User: What surface does this nanobody cover on its target, 5-hydroxyisourate hydrolase from Agaricales?

Target: MAKSPITCHVLDASLGKPAEGVEIQLQEFKPVQTAETSFKFDPLARGKTNTDGRCNDLLPPRGSEEAKAHNAELAPGTYKMIFRTKEYFDQTQRESFYPWVEISFTIEDATQHYHIPLLISPYSYTTYRGS

Starting nanobody: EVQLVESGGGLVQAGGSLRLSCAASGFTVSDHFMGWYRQAPGKQRVVVASITPGGTIAYANSVKGRFTISRDNAKNTVYLQMNSLKPEDTAVYYCARFYFEDDDLGFSWGQGTQVTVSS

Expert: It covers a patch of strands bearing His9, Leu11, Pro117 and Leu119, along with nearby loops. The nanobody's framework holds target residues Ala13 to Gly16, while CDR3 lies across the strands and reaches the target's Lys3, Arg54 and Tyr128. Numbering is sequential along each chain and follows no antibody scheme. All structures and outcomes here are computed, and none is measured.

User: What does Phe100 to Leu do in the nanobody?

Expert: Phe100, in CDR3, rests against the target's Tyr128. The candidate ranks about level with the start, which remains the parent, the design that substitutions are made on. Leucine also meets Tyr128, so an aromatic ring seems unnecessary for that contact.

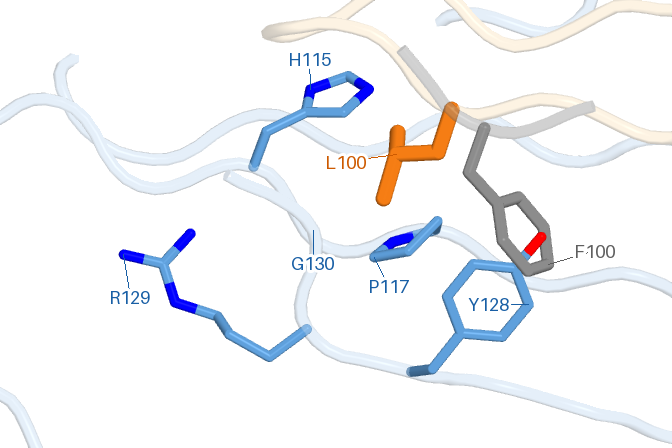
Phe100 to Leu near target Pro117 and Tyr128, with the old side chain gray, the new one orange and target residues blue. These views use one predicted model apiece and draw its polar contacts as dashes; only those that persist from model to model count as bonds in the text.

User: And Gly106 to Glu?

Expert: This CDR3 glycine only grazes the target's Leu11. The substitution is predicted to impair binding and is dropped. No reliable pose emerges for the candidate, so contacts cannot explain the result.

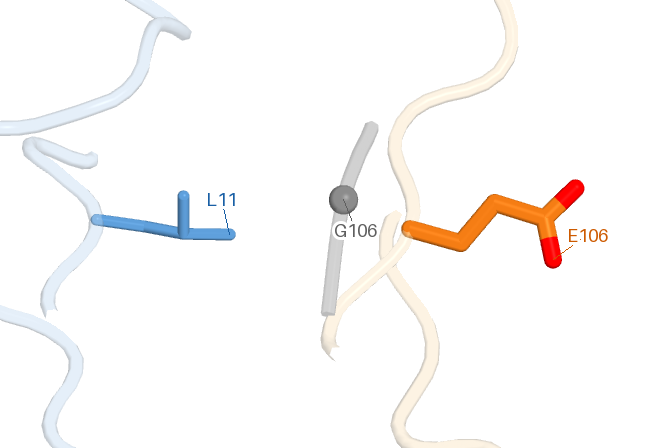
Gly106 to Glu beside target Leu11.

User: What about Ala58 to Glu?

Expert: Ala58, in CDR2, has no consistent contact with the target. Predicted binding is stronger with glutamate, and this candidate becomes the parent. Glu58 hydrogen bonds to the target's Ser124, and binder Phe98 picks up target Tyr128. The longer, polar side chain probably helps by reaching a partner that alanine cannot.

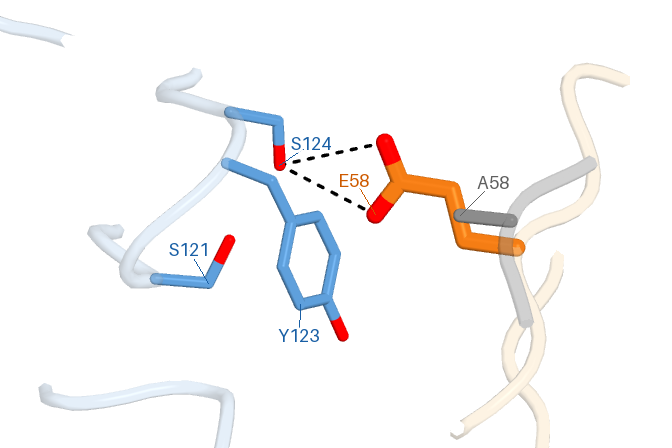
Ala58 to Glu with target Ser121, Tyr123 and Ser124.

User: How does Phe98 to Ala fare?

Expert: Phe98, in CDR3, lies against the target's Leu11, Leu119 and Tyr128. The candidate ranks far higher and is the new parent. Ala98 keeps only Leu119, but binder Phe100 now reaches target His9 and Leu11, and binder Phe33 reaches target Ala13. The bulky ring may have kept its neighbors from settling onto the target. That apparently outweighs the loss of bonds from binder Asp103 and Asp104 to target Arg54.

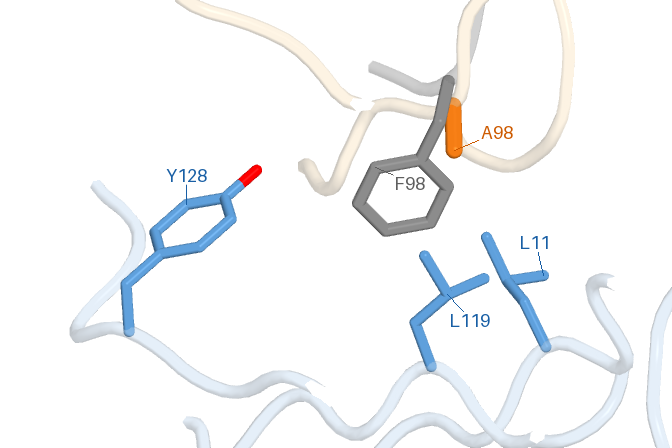
Phe98 to Ala among target Leu11, Leu119 and Tyr128.

User: What happens with Phe100 to Ala?

Expert: In this parent, Phe100 touches the target's His9, Leu11, Pro117, Leu118, Leu119 and Tyr128. Alanine is predicted to weaken binding, so the parent stays. Of those partners only Tyr128 remains, although binder Asp103 gains a salt bridge to target Lys3. With the loop arranged this way, a methyl group likely leaves too much of the patch uncovered.

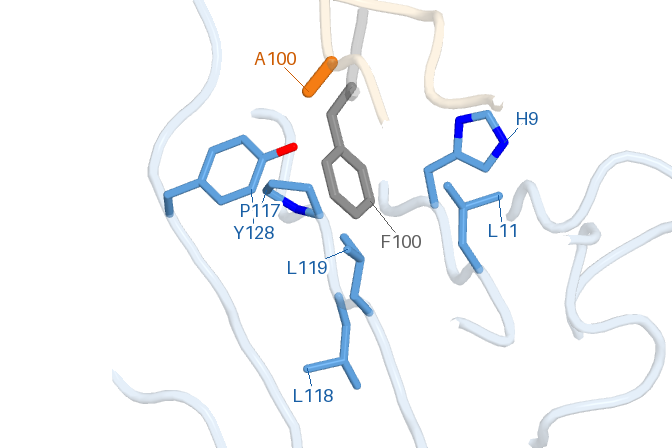
Phe100 to Ala with target His9, Leu11, Pro117, Leu119 and Tyr128.

User: And Gly106 to Thr?

Expert: Gly106 makes slight contact with the target's His9 and Leu11. Predicted binding is far weaker, and glycine is retained. Threonine merely brushes Leu11, while binder Phe100 loses target His9, Leu11 and Leu118. A side chain here may displace CDR3, and new contacts, including a salt bridge from binder Asp104 to target Arg54, do not appear to compensate.

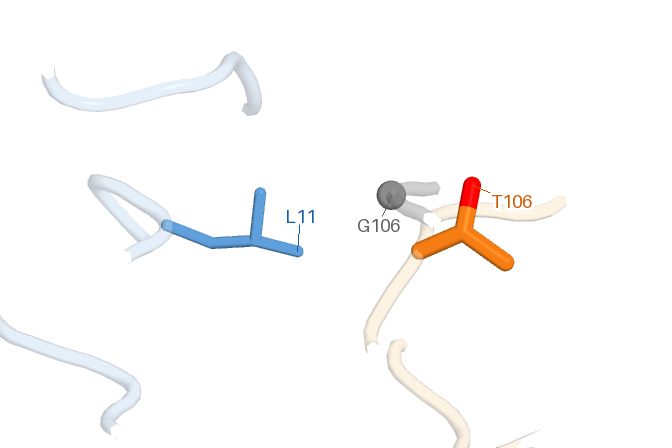
Gly106 to Thr next to target Leu11.

User: What does Phe100 to Ile do?

Expert: The phenylalanine spans the target's strands from His9 to Leu119 and extends to Tyr128. This candidate ranks lower and is set aside. Isoleucine holds on to His9, Leu11 and Pro117 but misses Leu118, Leu119 and Tyr128, which suggests that the ring's reach matters in this parent.

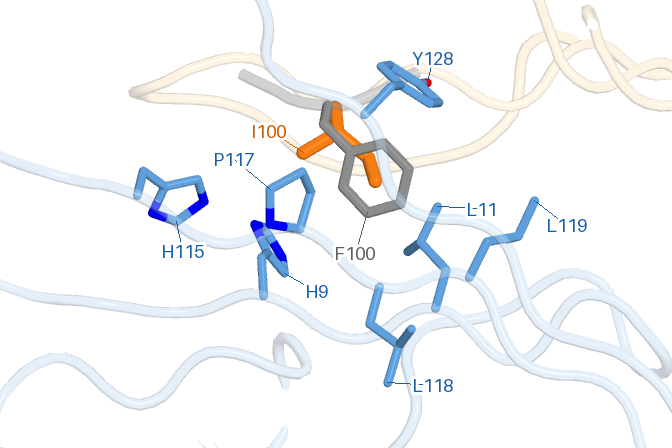
Phe100 to Ile with target His9, Leu11, Pro117, Leu119 and Tyr128.

User: What about Tyr99 to Gly together with Phe100 to Tyr?

Expert: Tyr99, in CDR3, skims the target's Leu11 and Tyr128, while Phe100 covers the broad patch just described. The pair is predicted to improve binding, and both substitutions carry forward. Gly99 has only faint contact with target His9 and Leu11. Tyr100 sits against Pro117, Leu119 and Tyr128, and hydrogen bonds to the last of these.

Binder Asp102 also gains a salt bridge to target Arg54, a hydrogen bond to His113 and contact with His115. The loop may be rearranging to place that acid, but neither substitution can be credited alone.

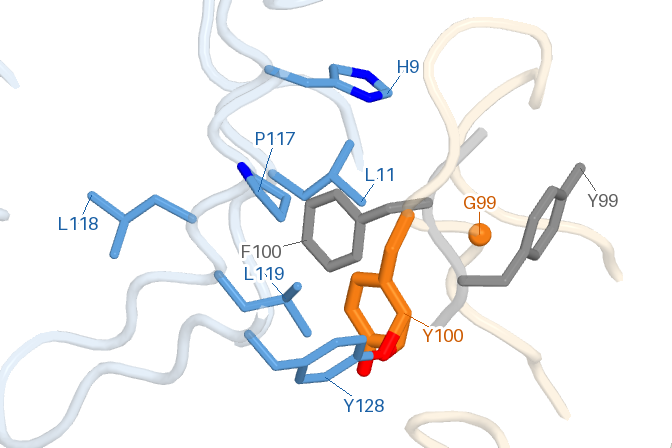
Tyr99 to Gly and Phe100 to Tyr with target His9, Leu11, Pro117, Leu119 and Tyr128.

User: How does Asp102 to Glu compare?

Expert: Asp102, in CDR3, forms salt bridges with the target's Lys3 and Arg54, hydrogen bonds to His113 and leans on His115. Predicted binding is essentially unchanged, so aspartate stays. Glutamate gives up the Arg54 salt bridge but keeps a backbone hydrogen bond to that residue, retains the other partners and adds a hydrogen bond to target Thr7. Either acid seems to suit this basic, polar corner.

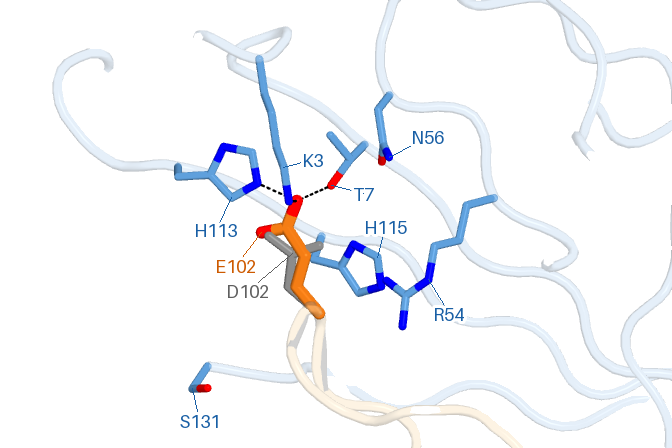
Asp102 to Glu among target Lys3, Thr7, Arg54, His113 and His115.

User: And Tyr100 to Ser?

Expert: Tyr100 contacts the target's Pro117, Leu119 and Tyr128. The candidate ranks about the same, leaving the parent in place. Serine hardly reaches the target, but binder Phe33 and Ala98 make new contacts with Tyr128, and binder Glu101 hydrogen bonds to target His113. These may offset the lost ring, so the loop containing Gly99 appears less reliant on bulk at position 100.

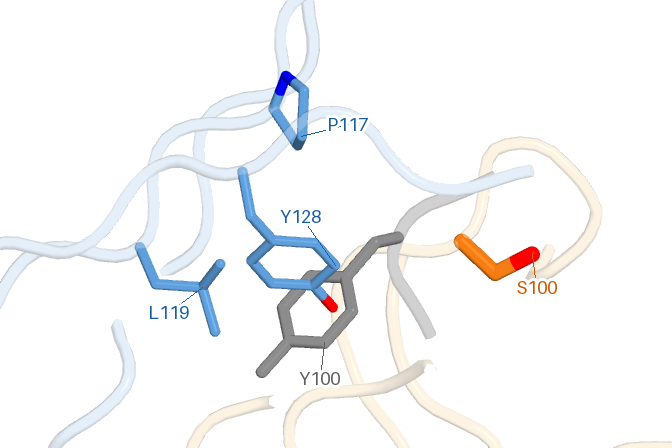
Tyr100 to Ser near target Pro117, Leu119 and Tyr128.

User: What about Tyr100 to Val?

Expert: Again the tyrosine lies on target Pro117 and Leu119, with a hydrogen bond to Tyr128. Valine is predicted to strengthen binding and passes into the parent. It touches Pro117 and Tyr128, and Thr52 in the binder's CDR2 now meets target Thr126. A compact hydrophobic group may preserve useful packing while letting CDR2 come closer.

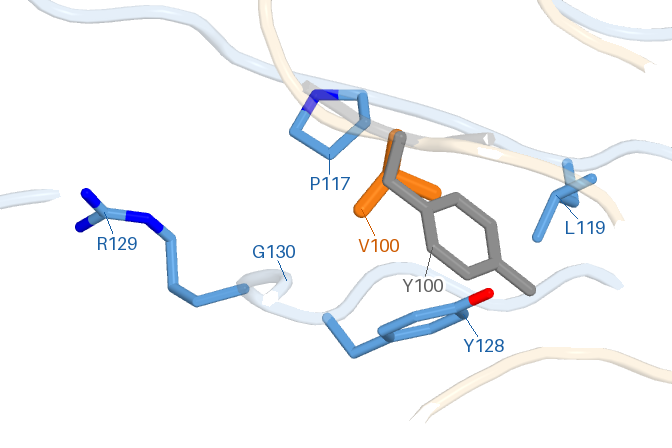
Tyr100 to Val near target Pro117, Leu119 and Tyr128.

User: What comes of Gly106 to Leu?

Expert: Gly106 still lies at the edge of contact with target His9 and Leu11. The candidate ranks far lower and is discarded. Leucine scarcely engages Leu11, and the binder loses the Phe33 backbone hydrogen bond and Pro53 contact to target Tyr128, as well as the Thr52 contact to Thr126. Binder Asp104 gains bonds to target His9 and Arg54, so the added bulk probably shifts how the nanobody sits.

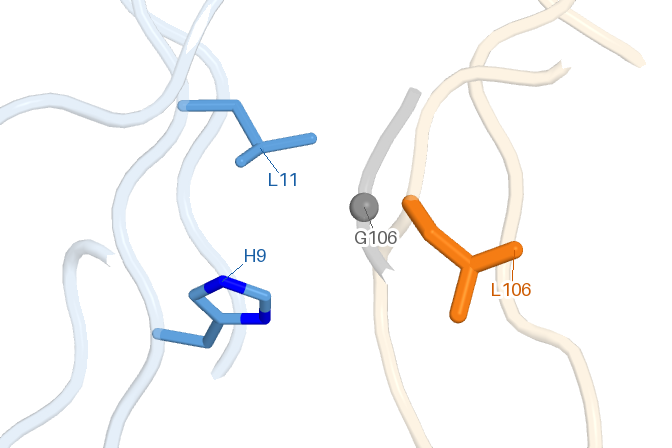
Gly106 to Leu beside target His9 and Leu11.

User: And Asp31 to Met?

Expert: Asp31, in CDR1, only brushes the target's Tyr128. Predicted binding hardly changes, and the parent is kept. Methionine grazes target Tyr128 and Ser131, while binder Thr52 loses target Thr126. The position looks too peripheral for this change in chemistry to matter much.

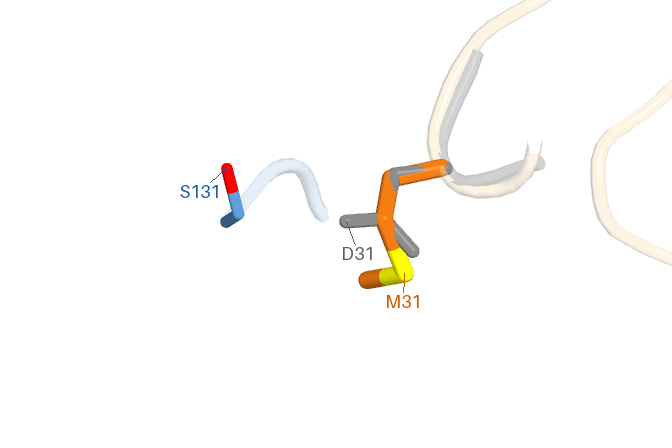
Asp31 to Met near target Ser131.

User: How does Gly99 to Thr fare?

Expert: Gly99 lightly touches the target's His9 and Leu11. With threonine, predicted binding is weaker, so glycine remains. Thr99 makes little contact itself, and binder Val100 trades target Tyr128 for Leu11 and Leu119. Binder Phe33 loses its backbone hydrogen bond to Tyr128, and Thr52 leaves target Thr126. Glycine may permit a loop shape that a branched residue disfavors.

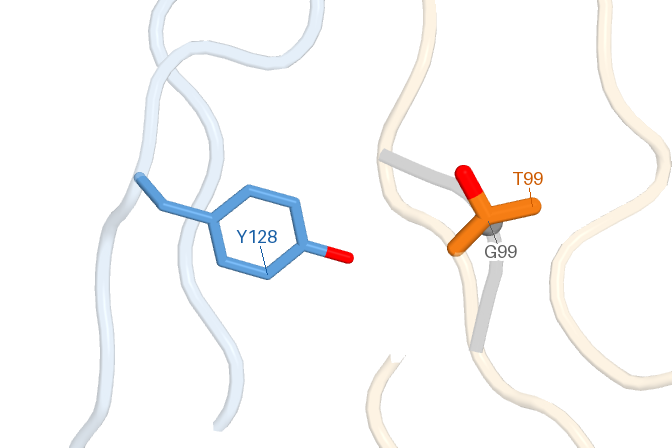
Gly99 to Thr near target Tyr128.

User: What does Gly106 to Ser do?

Expert: The glycine has just its marginal contacts with target His9 and Leu11. Serine is predicted to impair binding and is not adopted. It skims Leu11, and as with leucine, binder Phe33, Thr52 and Pro53 lose contacts at target Thr126 and Tyr128. The penalty is smaller than for threonine or leucine, but every replacement tried ranks lower, suggesting tight space or a backbone shape that suits glycine.

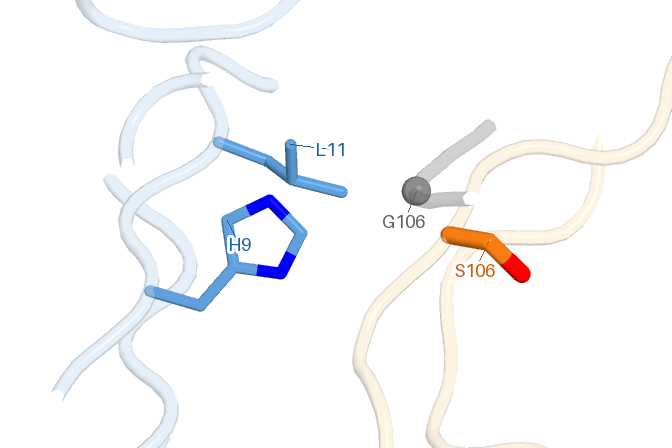
Gly106 to Ser beside target His9 and Leu11.

User: Which design ranks highest overall?

Expert: It is the candidate carrying Ala58 to Glu, Phe98 to Ala, Tyr99 to Gly and Phe100 to Val. It ranks far higher than the start, and its interface is predicted with confidence.

Its sequence: EVQLVESGGGLVQAGGSLRLSCAASGFTVSDHFMGWYRQAPGKQRVVVASITPGGTIEYANSVKGRFTISRDNAKNTVYLQMNSLKPEDTAVYYCARAGVEDDDLGFSWGQGTQVTVSS

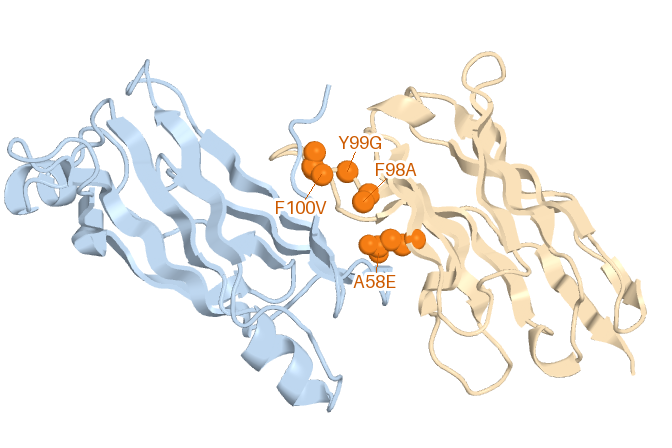
The whole final complex, with the target pale blue, the binder pale orange and side chains that differ from the start as orange spheres.

User: What does this target want from a binder?

Expert: In the modelled complex, framework residues Tyr37, Gln44, Val47 and Trp109 hold the target's Ala13 to Gly16. The binder's Phe107 covers target Leu11, and its Phe33 covers Leu119 and Tyr128. These positions are not varied, so their importance is inferred from contacts alone.

The predictions favor glutamate at binder position 58 to reach target Ser124, and either acid at 102 facing target Lys3, Arg54 and His113. They also favor a compact CDR3, with alanine at 98, glycine at 99 and, alongside those, valine at 100 against target Pro117 and Tyr128. They disfavor phenylalanine at 98, threonine at 99, trimming Phe100 to alanine or isoleucine while Ala98 and Tyr99 precede it, and every tested replacement of Gly106, even though that glycine itself makes so little contact.